# Fitting a minibinder to a DUF5318 protein

How can a small protein grip a surface that mixes aromatic rings, charged side chains and exposed backbone? It must cover the greasy parts while finding partners for the polar groups it buries. That is the problem posed by this DUF5318 domain-containing protein from Thermocatellispora tengchongensis.

Target sequence: MDYGLAKRATVRSLRTGRCSHDDVCDAHPYLLRAARYHGEPTERLCPVCERRNVTNVTYVYGDELGRQVGRVKATSDLAEMAREYREFRVYVVEVCQGCGWNHLTVSFVLGNGDPPQET

Starting binder, 93 residues: MARRRSSGYRIVEVTVTLEYGGKTYTRTFSVLVRVDDDDSEEEVLRKIRREARRAARMWLQAIRAGDLDGFYALMHAIEKNYRFILRAYRRRR

The predicted pose of the binder on its target:
Amino acid sequence: MDYGLAKRATVRSLRTGRCSHDDVCDAHPYLLRAARYHGEPTERLCPVCERRNVTNVTYVYGDELGRQVGRVKATSDLAEMAREYREFRVYVVEVCQGCGWNHLTVSFVLGNGDPPQET
Amino acid sequence: MARRRSSGYRIVEVTVTLEYGGKTYTRTFSVLVRVDDDDSEEEVLRKIRREARRAARMWLQAIRAGDLDGFYALMHAIEKNYRFILRAYRRRR
């Protein structure tokens, strides 16, 4: 799912005074740490503060993933995981480390589609 | 008498209880559902249950992995997005 329409509507609401900066710049402390130490920089300017680019933080969830669940993944890791695991879901959150803007940008399913292996 | 002109989004809070490792976990999740004008109560309940099941499965995966901090950080961002979707679209249809 692509959340781009919701992002644009949220920014419009801020610009027209229908919500405050505190409503949108409220990144969870653990998300800010993930962005700082494990995030992937982007070329997209933060839509709120307009002073720095947002950072992507990627999480994965799936029944087969074990300890991978809840760990921040690099984009390059996803291709390898898609060959290894039958099915898992990816969540990408953009974060501004400067002002605390955070937005779920996309979620999608990856995997090889193989039937469960009996071993 | 005001009329509903179109379908819209609804946030529903669902309390989920899970058992794992001899412990009981309880959390209230916010889920987003699209309610169409012609949805029956049963159709709305099916949509709510589907979304709650998705959140509960993610939660169980995080419990098994032993890393709930990442899960709660992600859920904060997800559930916040739902509130903005609801706010952004509430009076525009």
């Amino acid at each position: 799912m692509d959340y781009g329409l919701a992002k644009r509507a949220t920014v419009r609401s801020l610009r027209t005074g229908r919500c405050s900066h505190d409503d949108v710049c409220d990144a969870h402390p653990y998300l800010l740490r993930a962005a700082r130490y494990h995030g992937e920089p982007t070329e997209r300017l933060c839509p709120v503060c307009e002073r720095r680019n947002v950072t992507n933080v990627t999480y994965v969830y799936g029944d087969e993933l074990g300890r991978q669940v809840g760990r921040v993944k690099a984009t390059s890791d996803l291709a390898e995981m898609a060959r290894e695991y039958r099915e898992f879901r990816v969540y990408v959150v953009e974060v501004c480390q400067g002002c605390g803007w955070n937005h779920l940008t996309v979620s999608f399913v990856l995997g090889n589609g193989d039937p469960p292996q009996e071993t | 008498m005001a009329r509903r002109r179109s379908s819209g989004y609804r946030i529903v809070e669902v309390t989920v209880t899970l058992e794992y490792g001899g412990k009981t976990y309880t959390r209230t999740f916010s889920v987003l559902v699209r309610v169409d004008d012609d949805d029956s109560e049963e159709e709305v309940l099916r949509k709510i249950r589907r979304e709650a099941r998705r959140a509960a499965r993610m939660w169980l995966q995080a419990i098994r992995a032993g890393d709930l901090d990442g899960f709660y950080a992600l859920m904060h961002a997800i559930e916040k997005n739902y509130r903005f979707i609801l706010r952004a679209y509430r009076r525009r249809r």

All structures and binding outcomes here come from computation, not from experiment. Each trial alters the template, the best design so far. Residues belong to the binder unless marked as the target's.

## R54->W, H76->K, K80->W and Y89->I

What happens when R54->W, H76->K, K80->W and Y89->I arrive together? Computed binding goes down sharply, and no reliable bound arrangement emerges. In the template, H76 and K80 on the second helix hydrogen-bond to target backbone, and K80 forms a salt bridge with target D26. Losing these links may matter, but the four substitutions cannot be judged separately.

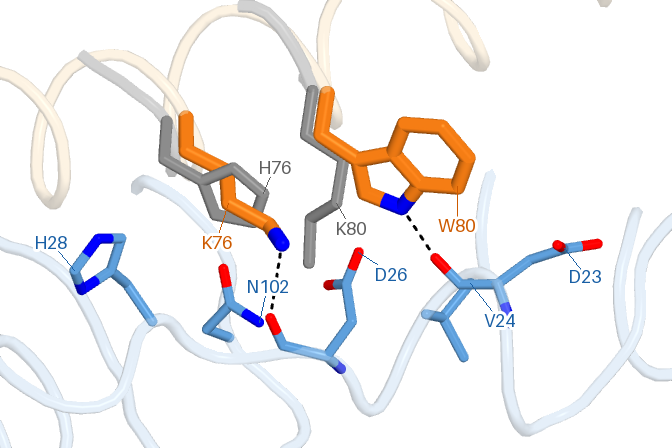
K80->W and H76->K near target V24, D26, H28 and N102, with old side chains gray, new ones orange and target residues blue. In every panel, a dashed line is a polar contact in that particular model; the text goes by what most predictions agree on, which may be fewer bonds.

## A77->T

Is there room on the second helix for A77->T? This substitution is predicted to boost binding. Alanine touches only target V93. Threonine keeps that contact, reaches target N102 and H103, and hydrogen-bonds to N102, so its pairing of methyl and hydroxyl seems to suit this partly polar spot. T77 enters the template.

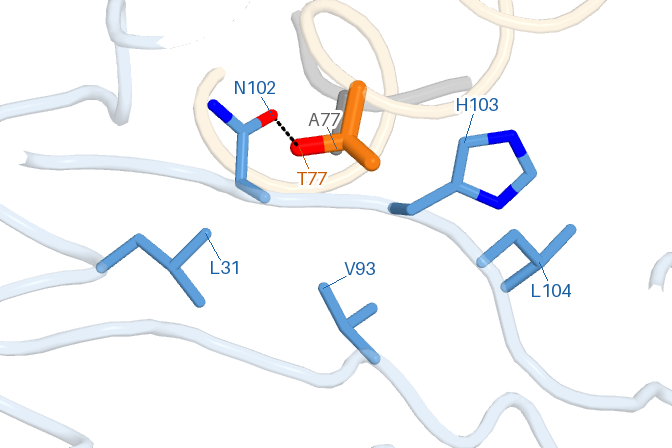
A77->T beside target V93, N102 and H103.

## I85->M

Does the more flexible side chain of I85->M matter? It is predicted to be harmless, with no gain. Both residues rest against target Y3 and A6, and the template keeps isoleucine.

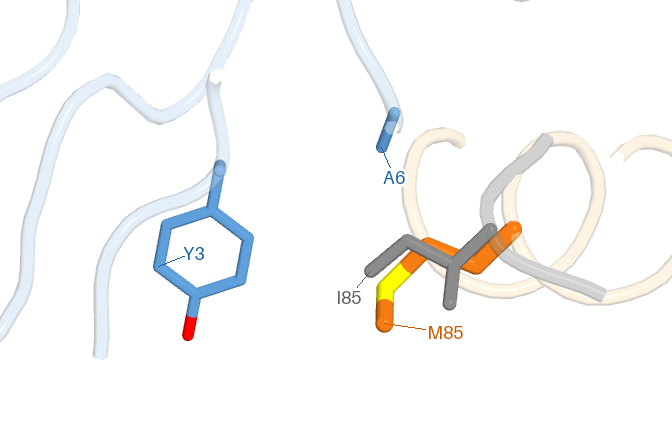
I85->M beside target Y3 and A6.

## M58->F and D67->H

How do M58->F and D67->H fare? Computed binding stays about level, so neither is kept. On the first helix, F58 retains methionine's contacts with target Y61 and Y91 and adds target R89. In the loop, H67 trades aspartate's hydrogen bond with target Y30 for one to the backbone of target V69.

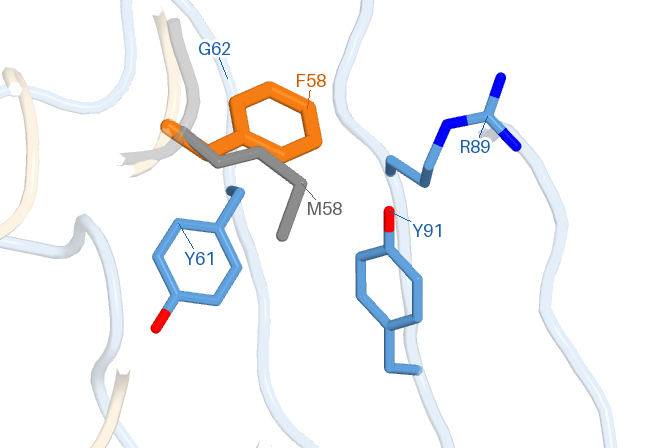
M58->F among target Y61, R89 and Y91.

## D69->I

Would D69->I suit the neighboring ring of target Y30? Expected affinity hardly moves. Charged aspartate and greasy isoleucine both lie against the ring, suggesting little chemical preference here. D69 stays.

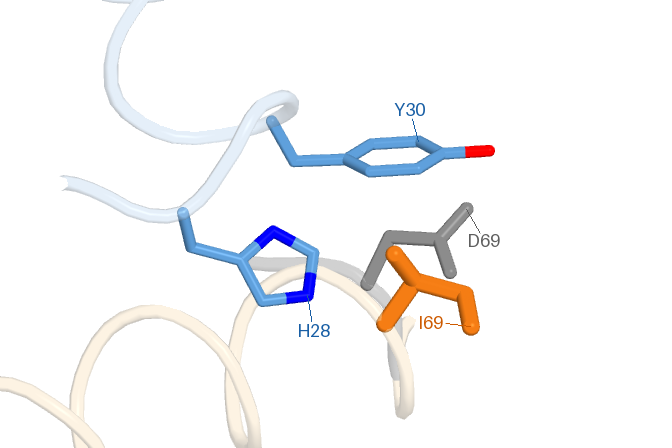
D69->I near target H28 and Y30.

## R54->I and D67->R

What about R54->I with D67->R? The pair is expected to enhance affinity. I54 still leans on target R89, without arginine's repelling charge. The binder's R67 gives up the bond to target Y30 but hydrogen-bonds to the backbone of target R67 and V69, lying along target G70 and R71 despite the latter's positive charge. Either substitution could be responsible, and both join the template.

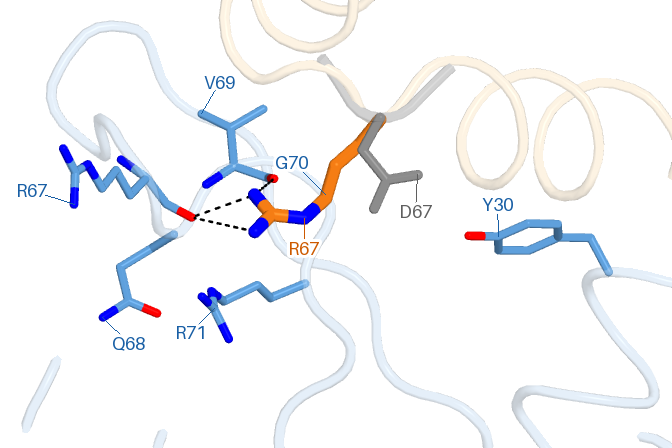
D67->R beside target Y30 and the target loop from R67 to R71.

## I48->V

Can the first helix spare a carbon through I48->V? Predicted binding is essentially unchanged. Neither side chain has a lasting contact with the target, and I48 remains.

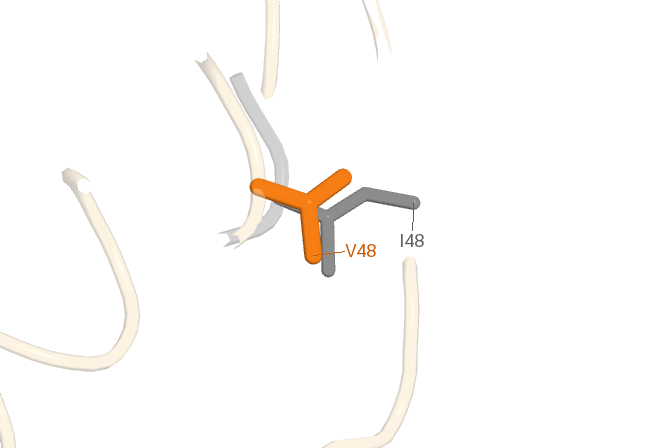
I48->V, with no target residue near enough to be drawn.

## A62->F and T77->S

What follows from A62->F and T77->S? They are predicted to destabilize the complex severely. Where alanine only grazes target Y61 and V69, F62 presses on both and on target G70, while F71 loses its contact with target Y61. S77 keeps the hydrogen bond to target N102 and touches target V93, but no longer nestles against target N102 and H103. Crowding by the ring or loss of the methyl could explain the drop.

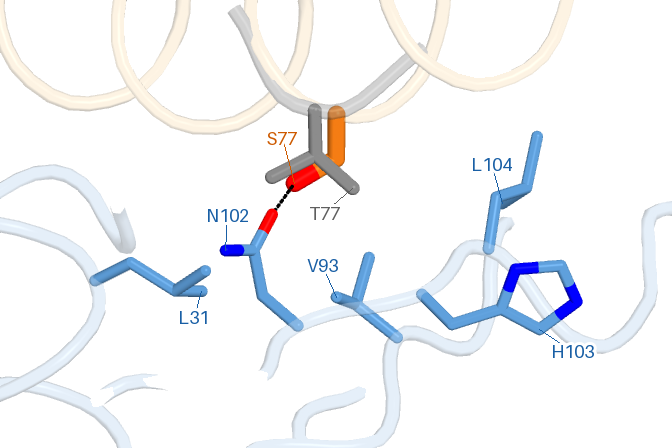
T77->S beside target V93, N102 and H103.

## M58->F, H76->N, R87->H and R92->M

Where do M58->F, H76->N, R87->H and R92->M lead? Together they are predicted to diminish binding. F58 again adds target R89, while positions 87 and 92 have little contact before or after. N76 loses histidine's hydrogen bonds to target D26, and K80 no longer rests against that aspartate. A looser hold on D26 is a plausible cause, though unproven.

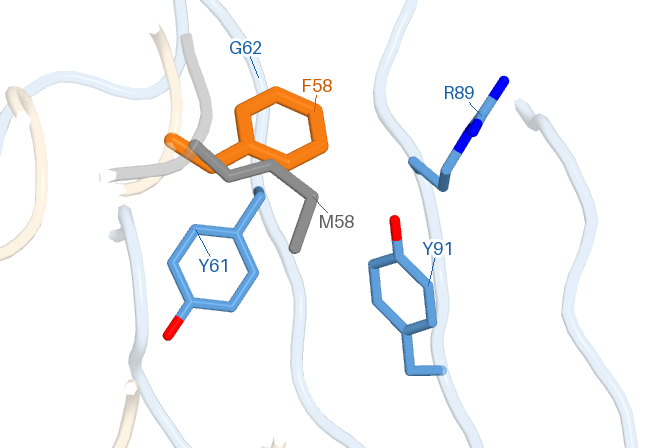
M58->F near target Y61, G62, R89 and Y91.

## Q61->F, A65->V, K80->E and I85->Q

How does the interface take Q61->F, A65->V, K80->E and I85->Q? The set is expected to reduce affinity greatly, and the binder shifts position. F61 cannot make glutamine's hydrogen bonds to target G62 and D63, and E80 faces target D26 with a like charge in place of a salt bridge. V65 leaves target V69, and Q85 leaves target Y3. New salt bridges elsewhere apparently fail to compensate.

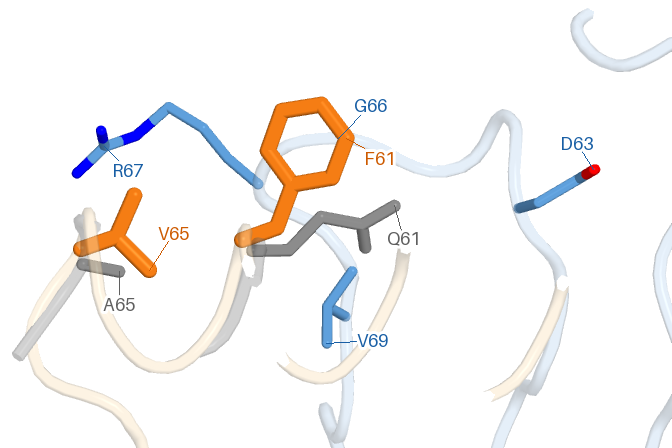
Q61->F and A65->V near target D63, G66, R67 and V69, with the old binder laid onto the new pose.

## A65->G and L74->M

What do A65->G and L74->M bring? They are predicted to be harmful. M74 meets the same target tyrosines as leucine, Y59, Y61 and Y91, whereas G65 loses alanine's contact with target V69. Glycine also tends to loosen helices, making it a reasonable suspect, though methionine's fit may differ too.

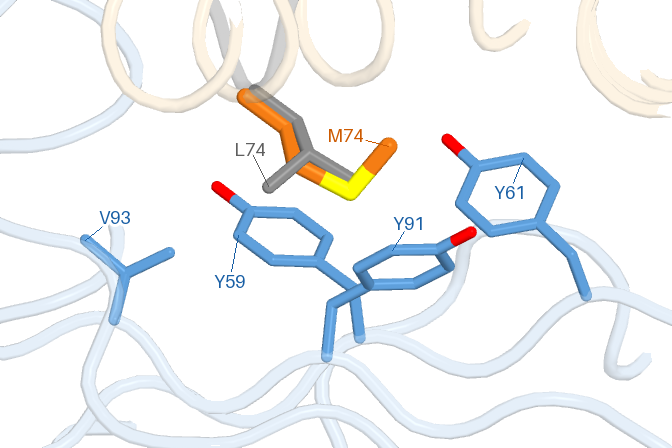
L74->M among target Y59, Y61, Y91 and V93.

## Y9->N and G70->L

How are Y9->N and G70->L received? Computed binding goes down steeply. Position 9, on a strand, loses only a faint touch with target M1. G70 sits close to target Y30, Y59 and Y61; leucine engages just Y30, while T77 and K80 lose contacts farther along the helix. The added bulk may lever that helix away, or losing Y9 may disturb the binder's fold.

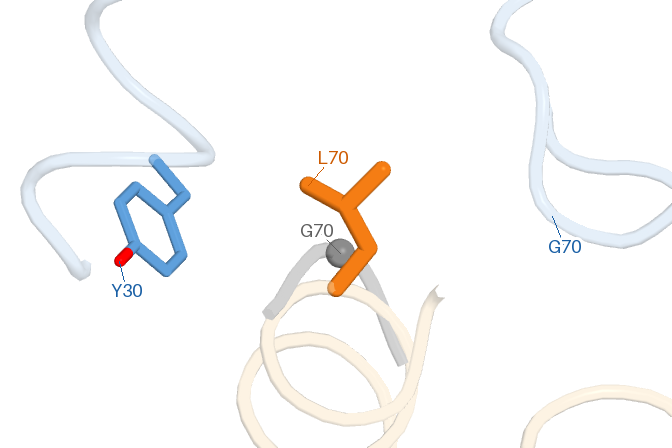
G70->L near target Y30 and G70.

## R87->K

Does it matter which positive residue is used, as in R87->K? The swap is predicted to be harmless but is not kept. Arginine only brushes target R18 and C19, so lysine gives up little by missing them.

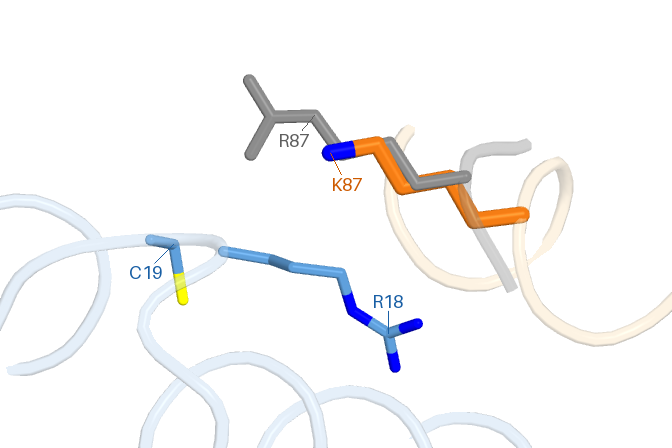
R87->K near target R18 and C19.

## F84->R

Can a charge replace a ring in F84->R? Computed binding holds roughly steady. Phenylalanine covers target T10, C19 and V24. Arginine keeps T10 and hydrogen-bonds to target H103 and the backbone of target N102, while K80 loses its own bond to N102. Gains and losses may cancel, and F84 stays.

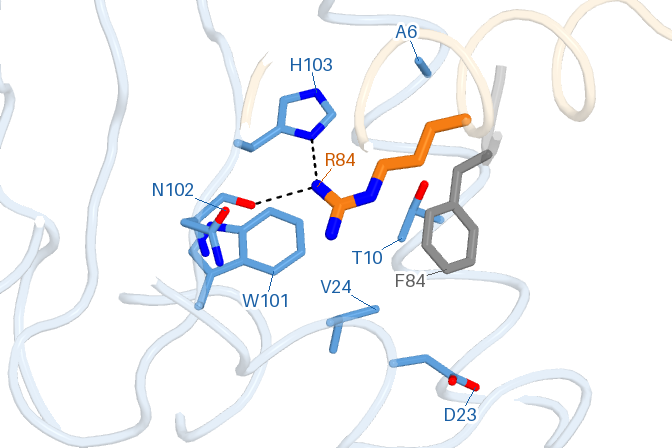
F84->R among target T10, V24, N102 and H103.

## R57->A and F84->H

What comes of R57->A with F84->H? Little change in affinity is expected, and neither is adopted. In this template, R57 has only a marginal contact with target D63 to lose. H84 exchanges contact with target C19 and V24 for hydrogen bonds to target T10 and H103, again suggesting that polar bonds can replace greasy contact here.

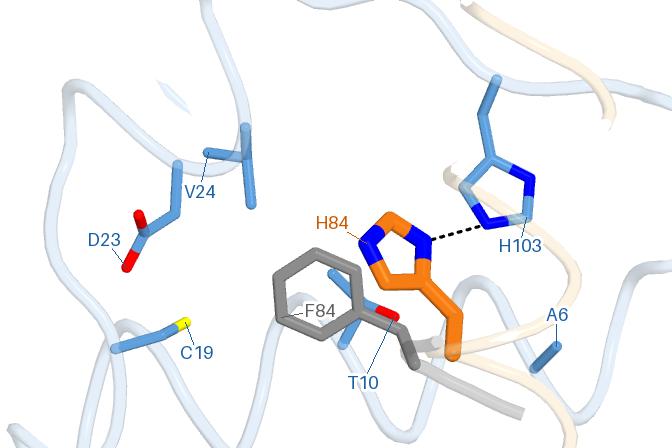
F84->H among target T10, C19, V24 and H103.

## M1->S, A65->V, N81->T and F84->R

What is the effect of M1->S, A65->V, N81->T and F84->R? The combination is predicted to stabilize the complex. Position 1 stays clear of the target, and V65, like alanine, rests on target V69. T81 keeps asparagine's contact with target H103 and its bond to the backbone of target L104, adding packing against target Y3 and L104. R84 bonds as it does alone and also reaches target W101. Since F84->R alone makes little difference, the gain probably needs at least one of its companions. All four are kept.

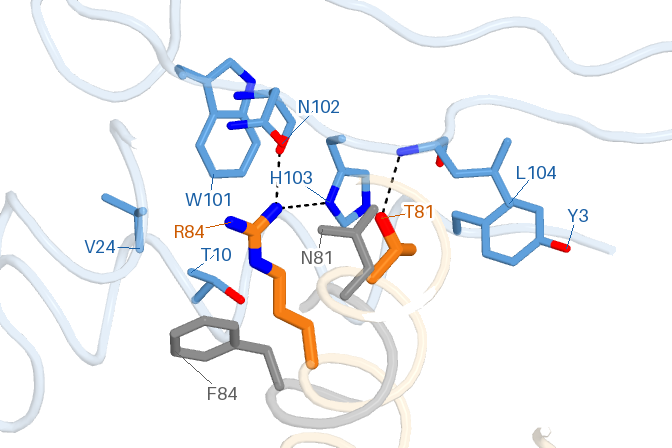
F84->R and N81->T among target Y3, T10, W101, N102, H103 and L104.

## What this target wants

The best design carries M1->S, R54->I, A65->V, D67->R, A77->T, N81->T and F84->R. Its modelled interface is confident, and it is predicted to bind far better than the start.

Final sequence: SARRRSSGYRIVEVTVTLEYGGKTYTRTFSVLVRVDDDDSEEEVLRKIRREARIAARMWLQAIRVGRLDGFYALMHTIEKTYRRILRAYRRRR

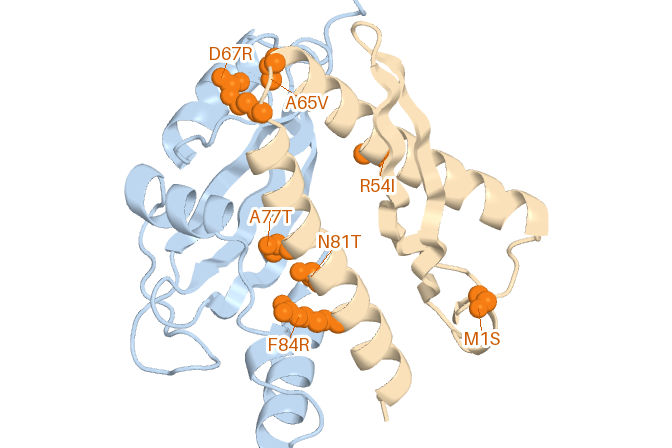
The final complex, with the target pale blue, the binder pale orange and side chains that differ from the start as orange spheres.

The predictions favor a hydrophobic center, with M58, F71, L74 and I78 covering the patch formed by target Y59, Y61 and Y91. Beside it, threonine at 77 both packs and hydrogen-bonds, the only gain traced to a single substitution. T81 plays a similar double role at target L104.

Around this center, the favored designs keep Q61 bonded to target G62 and D63, and H76 and K80 holding target D26. They also place an uncharged residue at 54, alanine or valine at 65 and a backbone-binding arginine at 67. Positions 69, 84, 85 and 87 tolerate the alternatives tried without a predicted loss when changed singly.

The predictions argue against bulk at 62 or 70, glycine at 65, and removing the polar partners at 61, 76 and 80, although each warning comes from substitutions made in combination.